User: Here are a target and a minibinder of 78 residues.

The target, a Nudix hydrolase domain-containing protein from Bacilli: MAATPKPASTVVLMDESSRVYLTKRPTTMRFMGGFHVFPGGAVEKYDAFIENDYVNTNETQLSISLSYYVAAARELFEEVGILLGNKKDGSPVQLPMEKVEKYRKDLLEGEIPFIRVLEQENLYFDPQCLRYFGQIITPEESPIRFDTRFFLAKLPEGQNPEPDQKEIDEAAWIKPEEALAAFQNKEIKLAPPTILTLQAIIDFQKSGILKLSVSKDDLMRLIHLIKNL

The starting design: MSSFFSSSSSSSLVQYLIDWFKDLFDRYLADELDSELLLRFAESYYDAFANLFDDFDEDDIEYFREELFDYVRDYLRR

Predicted starting complex, target first:
């Protein structure tokens, strides 16, 4: 009997140079320690509790639940300190480092929900700052499964990622092609979902079409990262 | 050196990668490739991931390889 997959969100953070932000899981972690992954995690209970005043609530126009978008934004802020929020006047959002560290600690400890950060800083969350591009569900045979939704976000003006040192061993901006080359050269560890995501971003940069789907061509590319078939 | 029943994190990662192989094989490749290409798929998948097992002993790596090829061979015998 297959386990029920838990909802999750993953965020590809991209800068103006078309680099993506990859993070290395601590080597002390039991599952996938030392693997490079995109920021992300499970959808939490409070990700669904959103008041209209702080979020654009065009949920009827979203293809998936707003809670996945909120989880994506929350995880990005918790793990790497990037705040996806908008001021009413459209000016850039920049918070003092000490305030960011306090919020991140409170979020990670479960002291406040992410929407509280937006409220206290008089910001709104527009889900359109996250571009949904696909879904990967852990195989049915696995005892622990995630139903993961993938989002692309641009680095907000004036912000720089600051990886949480308890949850992340290393982090770097890297071009997707260079990440796959590093995997092929056995310099970094990547799992199949991460490899497929990197390929989707490469394809997007060539075609303008952003879509994460498992196709025969994608599988053949995964297989041939070492050599042609 | 019988570590077949190991419950380490290495064993969990091996099974995760095997489960992904079987899912990809069943959904996309089994009806699309001939027997030679299916066996090459298993070899390519093994080559792509086996060298990432720094924390694995040789028994885990051997198990990984055997599970991939046994799955393909069992399919081809049908």
């Amino acid at each position: 009997m297959a386990a029920t997959p838990k909802p999750a969100s993953t965020v590809v953070l991209m800068d103006e140079s078309s680099r993506v932000y990859l993070t290395k899981r601590p080597t002390t972690m039991r599952f996938m320690g030392g693997f490079h992954v995109f920021p992300g995690g499970a959808v939490e209970k409070y990700d669904a509790f959103i008041e209209n005043d702080y979020v654009n609530t065009n949920e009827t126009q979203l293809s998936i639940s707003l809670s996945y978008y909120v989880a994506a934004a929350r995880e990005l802020f918790e793990e790497v300190g990037i705040l996806l929020g908008n001021k009413k006047d459209g000016s850039p959002v920049q918070l003092p480092m000490e305030k960011v560290e306090k919020y991140r600690k409170d979020l990670l400890e479960g002291e406040i929900p992410f929407i509280r950060v937006l409220e206290q800083e008089n910001l709104y969350f527009d889900p359109q700052c996250l571009r949904y591009f696909g879904q990967i569900i852990t195989p049915e045979e696995s005892p622990i499964r995630f139903d993961t939704r993938f989002f692309l976000a641009k680095l907000p003006e004036g912000q720089n990622p600051e990886p949480d040192q308890k949850e992340i061993d290393e982090a770097a901006w890297i071009k997707p092609e260079e990440a796959l080359a590093a995997f092929q050269n056995k310099e970094i560890k990547l799992a199949p979902p991460t490899i497929l995501t990197l390929q989707a971003i490469i394809d997007f940069q060539k075609s303008g079409i952003l879509k994460l789907s498992v196709s025969k061509d994608d599988l053949m590319r995964l297989i041939h990262l070492i050599k042609n078939l | 050196m019988s570590s077949f029943f190991s419950s380490s994190s290495s064993s969990s990662l091996v099974q995760y990668l095997i489960d992904w192989f079987k899912d990809l094989f069943d959904r996309y490749l089994a009806d699309e490739l001939d027997s030679e290409l299916l066996l090459r798929f298993a070899e390519s998948y093994y080559d792509a991931f086996a060298n990432l097992f720094d924390d694995f002993d040789e028994d885990d790596i051997e198990y990984f390889r055997e599970e991939l090829f046994d799955y393909v061979r069992d399919y081809l015998r049908r």

How does the binder sit on the target?

Model: It binds through two helices in the model. On the first, binder Leu13 and Tyr16 meet the target's Phe31, Met32 and Phe35, Trp20 lies against Ile136, Pro139, Pro192 and Pro193, and Leu24, Tyr28 and Leu29 gather around target Leu219. The second helix covers the target's Phe183, Ile195 and Ile223. Between the helices, binder Glu32 forms a salt bridge with target Lys216. All the structures and binding effects here are computed, so however plausible, they remain unmeasured predictions.

User: Explain what S44Q does to binding.

Model: It is predicted to impair binding. Ser44, on the binder's second helix, rests against target Ile223. The variant has no reliable pose, but the longer, polar glutamine may fit poorly against that hydrophobic side chain.

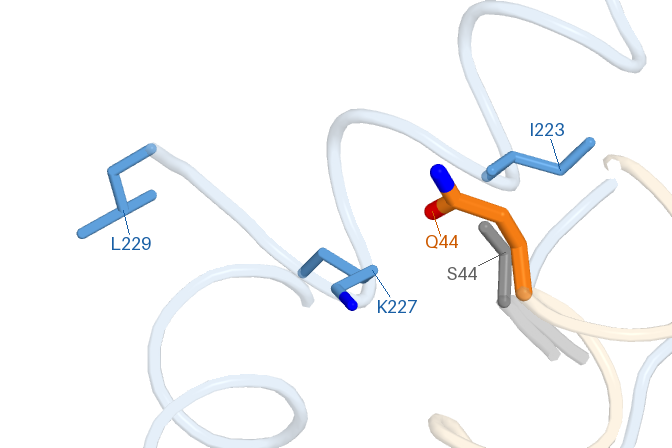
S44Q near target Ile223, Lys227 and Leu229, with the old side chain gray, the new one orange and target residues blue. Throughout, dashed lines are the polar contacts of just the one model drawn; the description keeps to bonds found in a majority of the models.

User: Do L24M, L29G and D55I together make a better or a worse binder?

Model: A worse one, by prediction. Binder Leu24 and Leu29 both contact target Leu219, while the loop residue Asp55 only grazes target Lys189. The variant cannot be placed with confidence. Glycine removes a hydrophobic side chain and could loosen the helix, but the three mutations cannot be judged separately.

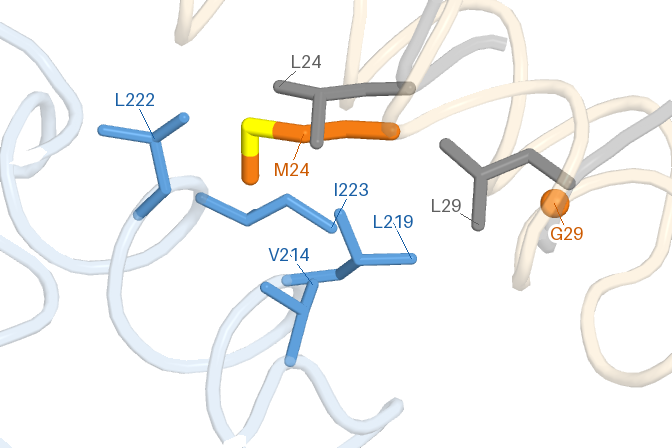
L24M and L29G near target Val214, Leu219, Leu222 and Ile223.

User: Say we engineer in L13E. Gain, loss, or no real change?

Model: No real change is predicted. On the first helix, Leu13 leans on target Phe35, whereas Glu13 reaches target Met32. Binder Ser44 and Tyr45 also pick up target Lys227 and Pro192, which may offset the loss. The parent sequence, meaning the best design so far, is still the starting one.

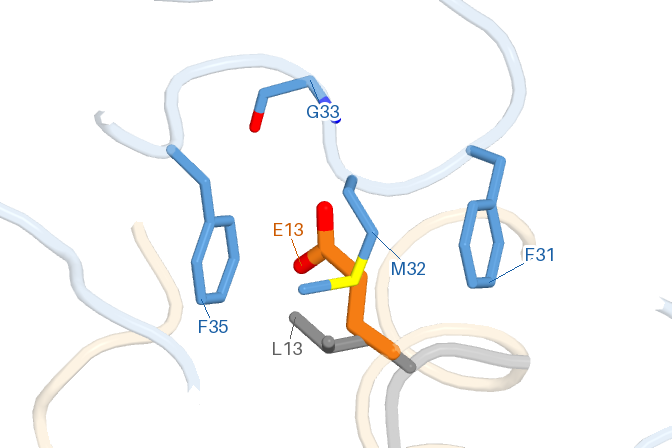
L13E near target Phe31, Met32 and Phe35.

User: What does Q15L do?

Model: It weakens predicted binding and leaves the pose uncertain. Gln15, on the binder's first helix, has no lasting contact with the target, so the contacts don't explain this result.

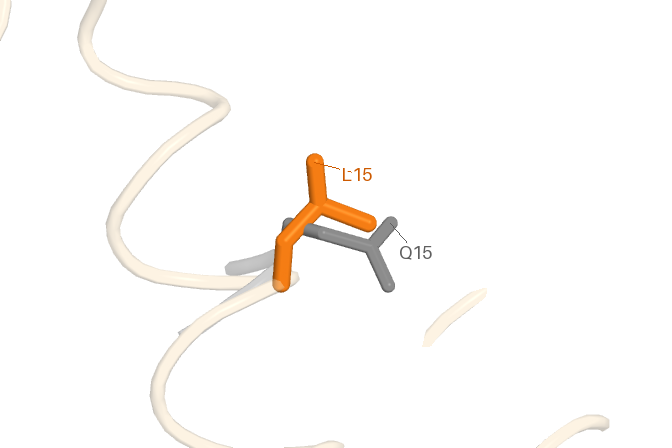
Q15L, with no target residue close enough to be drawn.

User: Is the binder better or worse with Y16R?

Model: Much worse, the prediction says. Tyr16 on the first helix lies against target Phe31 and Met32, and with arginine no dependable pose emerges. A flexible, charged side chain is probably a poor substitute for an aromatic ring on those nonpolar residues.

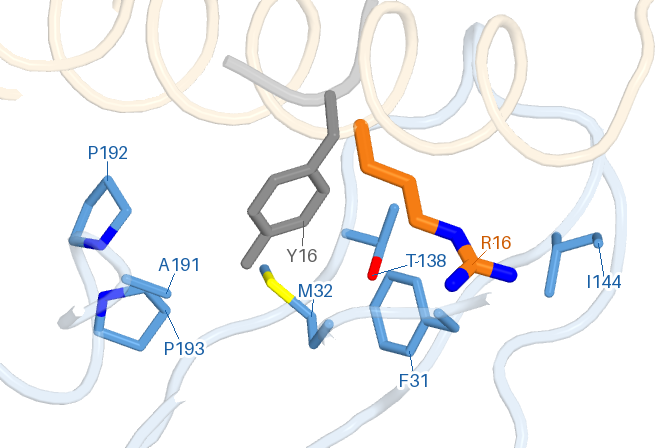
Y16R near target Phe31, Met32, Thr138 and Pro192.

User: Suppose we introduce A48L. Gain, loss, or neither?

Model: A predicted loss. Ala48 on the second helix sits against target Phe183 and Ile226. Leucine suits such neighbors chemically, yet the variant finds no convincing pose, which suggests there is too little room for it.

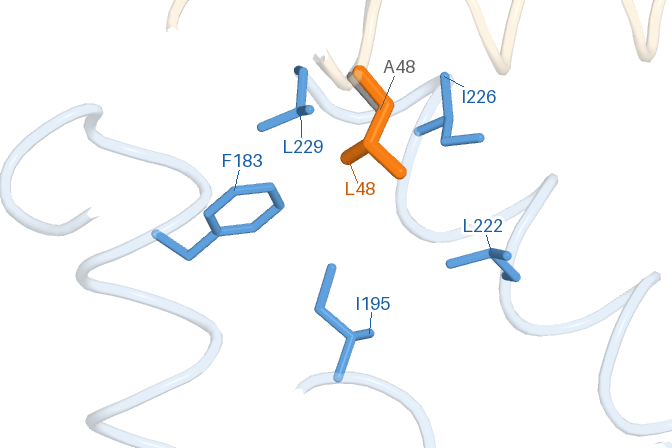
A48L near target Phe183, Ile195 and Ile226.

User: Explain the effect of Y16P.

Model: It is expected to impair binding severely, and the pose is unresolved. Proline removes the ring that meets target Phe31 and Met32. It also lacks the backbone NH needed for helical hydrogen bonding, so it may distort the binder's first helix.

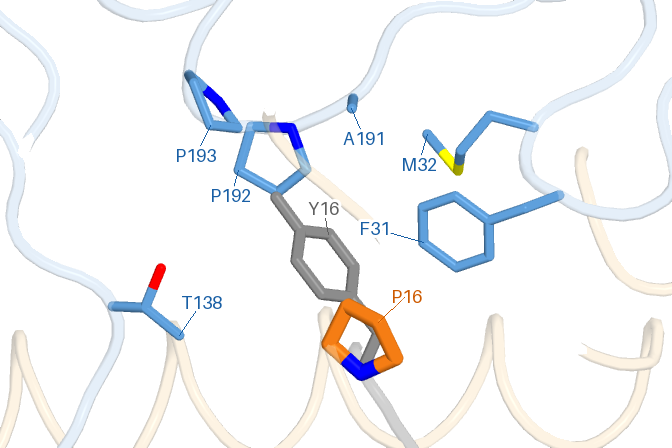
Y16P near target Phe31, Met32, Thr138 and Pro192.

User: Does Y16V make a better or a worse binder?

Model: A far worse one in the model, again without a trustworthy pose. Valine is hydrophobic but short, and probably cannot span the space tyrosine fills beside target Phe31 and Met32.

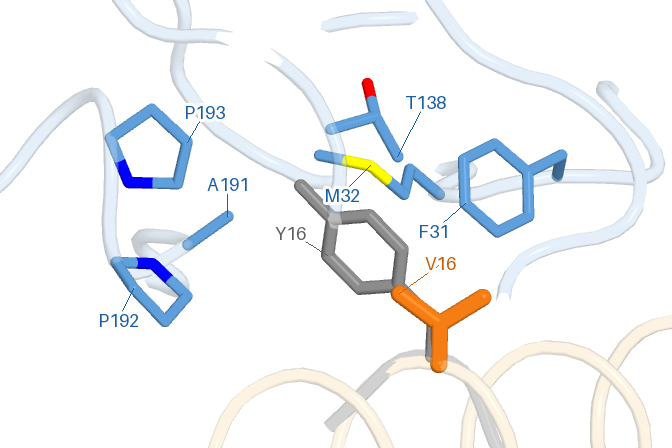
Y16V, laid onto the earlier design's pose, near target Phe31, Met32 and Thr138.

User: And with Y16F, is there a gain, a loss, or no change?

Model: A large predicted loss, with no settled pose. Phenylalanine keeps the ring that contacts target Phe31 and Met32 and drops only the hydroxyl. That group therefore seems to matter, although no hydrogen bond from it appears among the starting contacts.

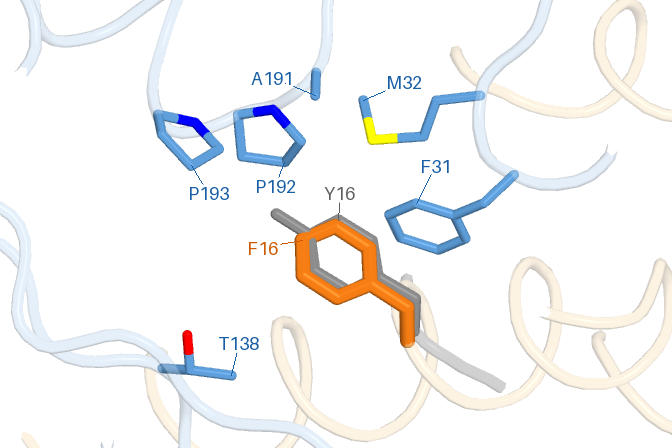
Y16F near target Phe31, Met32, Thr138 and Pro192.

User: What does D19G do to binding?

Model: It greatly enhances predicted binding. Asp19 on the first helix touches target Pro139 and Glu141 and hydrogen bonds to Ser142, while Gly19 merely brushes the first two. The binder shifts, so its Gln15 meets target Pro143, Tyr16 reaches Thr138 and Lys22 reaches Glu141, though Leu29 leaves Leu219.

Removing bulk, along with a negative charge beside Glu141, plausibly lets the helix settle against this target loop, outweighing the lost hydrogen bond. This variant becomes the parent sequence.

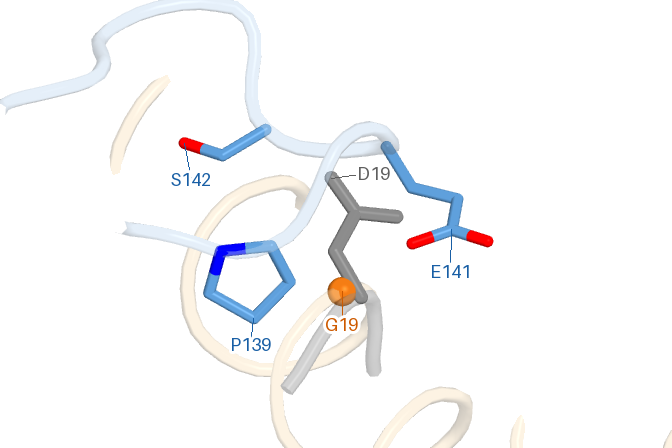
D19G near target Pro139, Glu141 and Ser142.

User: Is the binder better or worse with F5L?

Model: Neither; it is predicted to stay comparable. Position 5 lies in the loop before the binder's first helix, where neither side chain holds a steady contact with the target. The mutation is not kept.

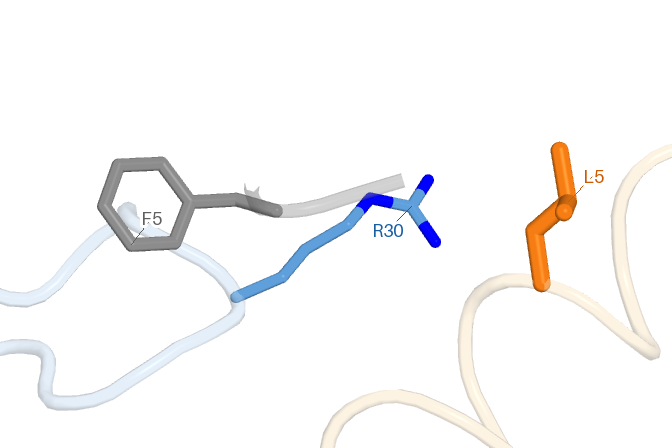
F5L near target Arg30, with the old binder laid onto the new pose.

User: Say we put in Y16H. Gain, loss, or no real change?

Model: A large loss is predicted. Tyr16 now contacts target Phe31, Met32 and Thr138. His16 keeps Phe31 and hydrogen bonds to Ser142, but gives up the other two. As the pose moves, binder Trp20 and Leu37 gain target Thr138 and Met220, while binder Leu13, Gln15 and Leu29 lose Phe35, Pro143 and Ile223.

With all the other replacements also faring badly, the site seems to need tyrosine's particular combination of ring, reach and hydroxyl.

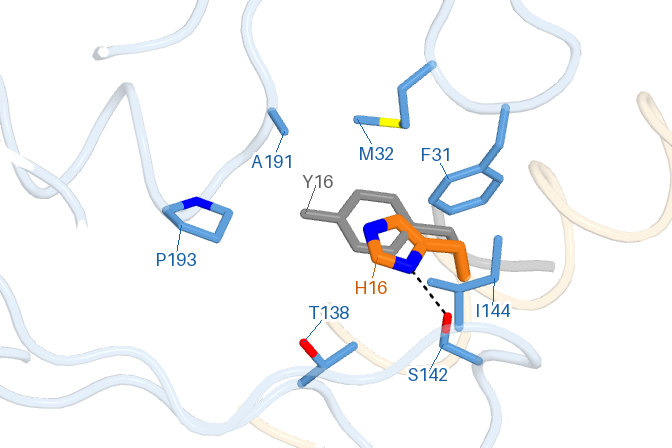
Y16H near target Phe31, Met32, Thr138 and Ser142.

User: Explain what L17I does.

Model: It improves binding in the model. Both side chains only skim target Pro192 from the first helix, but on the second helix the backbone of binder Ala48 gains a hydrogen bond to target Lys186. Isoleucine's different branching may adjust how the helices sit, though the local contacts don't show why. L17I joins D19G in the parent sequence.

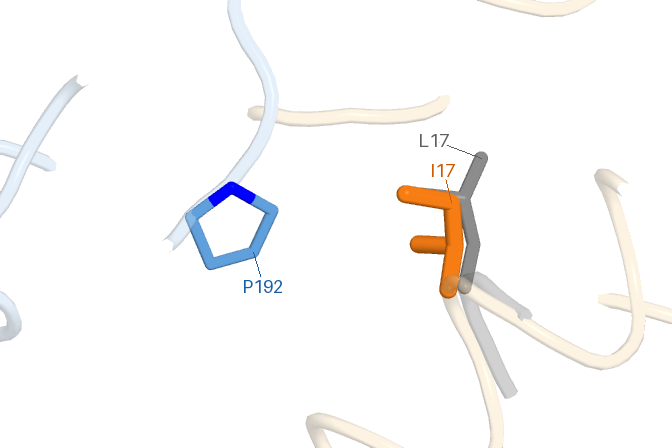
L17I near target Pro192.

User: Does R40Q make a better or a worse binder?

Model: Neither, as computed. In the current pose, neither arginine nor glutamine at this second-helix position engages the target steadily, so the charge seems dispensable. Elsewhere, binder Ser12, Leu13 and Trp20 gain target Ile144, Phe31 and Leu196, and Tyr28 loses Val214. The parent sequence stays as it is.

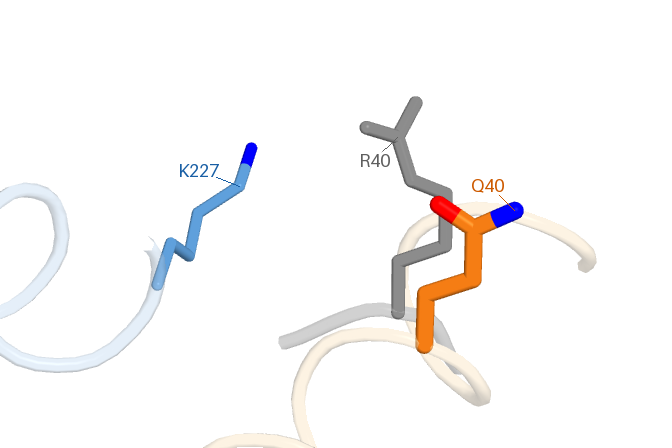
R40Q near target Lys227.

User: Suppose we combine S9A, W20F and E32D. Gain, loss, or neither?

Model: A predicted gain. On the first helix, Ala9 has only a faint contact with target Arg30, where Ser9 rested. Phe20 keeps tryptophan's partners, target Ile136, Pro139, Pro192 and Pro193, and adds Thr138. In the loop, Asp32 preserves the salt bridge to target Lys216. Binder Ser12 and Ile17 also gain contact with target Pro143 and Pro192, while Asp23 loses Pro139.

The smaller ring may nestle better among the prolines, but no mutation here can be credited alone. All three enter the parent sequence.

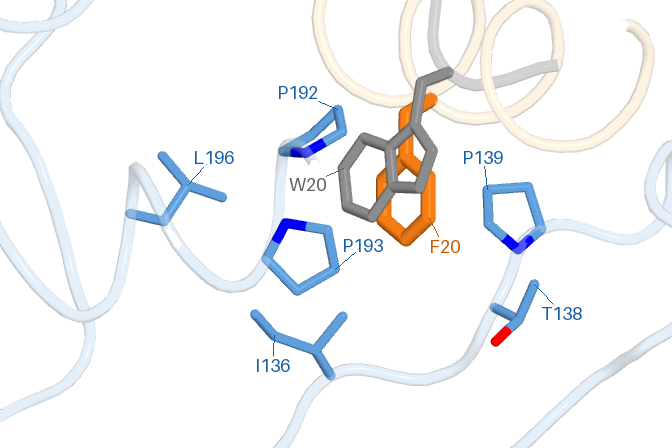
W20F near target Ile136, Thr138, Pro139, Pro192 and Pro193.

User: What does S12A do to binding?

Model: It leaves predicted binding about the same. Ser12 on the first helix touches target Phe31, Pro143 and Ile144, and alanine retains the first two. Either small side chain seems to fit, so serine stays.

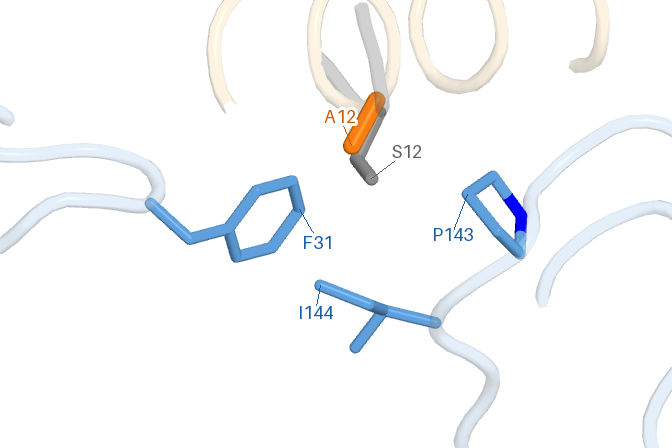
S12A near target Phe31, Pro143 and Ile144.

User: Is the binder better or worse with D31E?

Model: Far worse, according to the prediction. Neither residue in this binder loop has a stable target contact, yet the pose shifts, and binder Tyr28, Phe41 and Ser44 lose target Lys216, Leu219 and Ile223. The shorter aspartate may help shape the turn between the helices, which would explain such an indirect effect. Asp31 is retained.

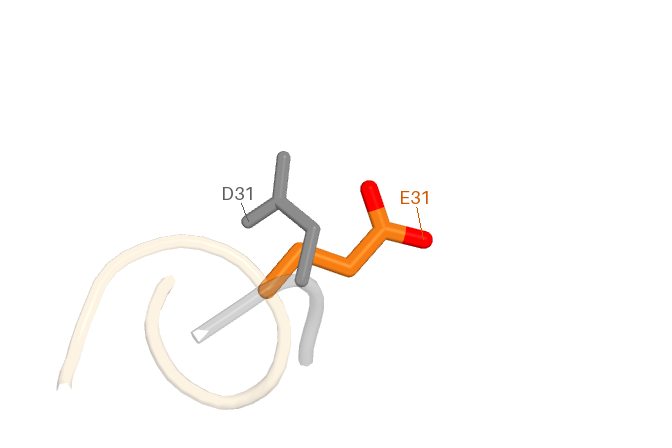
D31E, with no target residue close enough to be drawn.

User: Which design comes out best overall?

Model: The one carrying S9A, L17I, D19G, W20F and E32D. It is predicted to bind far better than the starting design, and its interface is modelled with confidence.

Its sequence: MSSFFSSSASSSLVQYIIGFFKDLFDRYLADDLDSELLLRFAESYYDAFANLFDDFDEDDIEYFREELFDYVRDYLRR

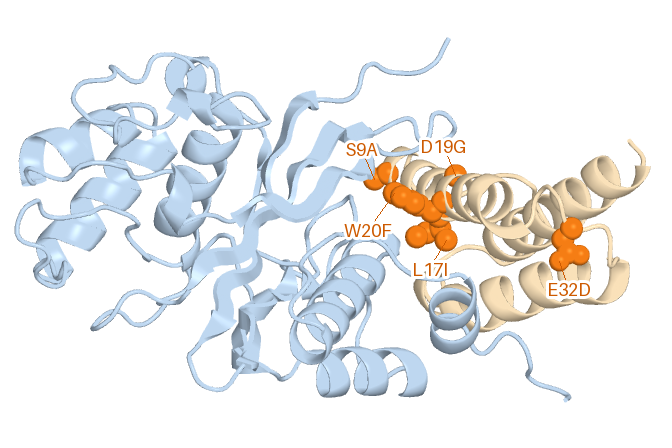
The final complex, with the target pale blue, the binder pale orange and side chains that differ from the start as orange spheres.

User: What does this target want from a binder?

Model: On the first helix, the predictions favor tyrosine at 16, against target Phe31, Met32, Thr138 and Ser142, with an aromatic ring at 20 among Pro139, Pro192 and Pro193. They prefer isoleucine to leucine at 17, and glycine to aspartate at 19, beside the loop carrying target Glu141.

Further along, binder Leu24, Tyr28 and Phe41 supply hydrophobic cover for target Leu219, and Phe49 does the same for Phe183, Pro192 and Ile195. The small residues at binder positions 44 and 48 appear to let the second helix lie close to target Ile223. Polar contacts complete the modelled interface: Tyr28 hydrogen bonds to the backbone of target Val214, the backbone at 47 and 48 bonds to target Lys186, and binder Asp32 and Asp47 pair with target Lys216 and Lys227.

Binder positions 5, 12, 13 and 40 tolerate the substitutions tried. The predictions argue against replacing Tyr16, enlarging Ser44 or Ala48, and combining L24M, L29G and D55I. They also disfavor Q15L and D31E, so a residue with no steady target contact is not necessarily free to change.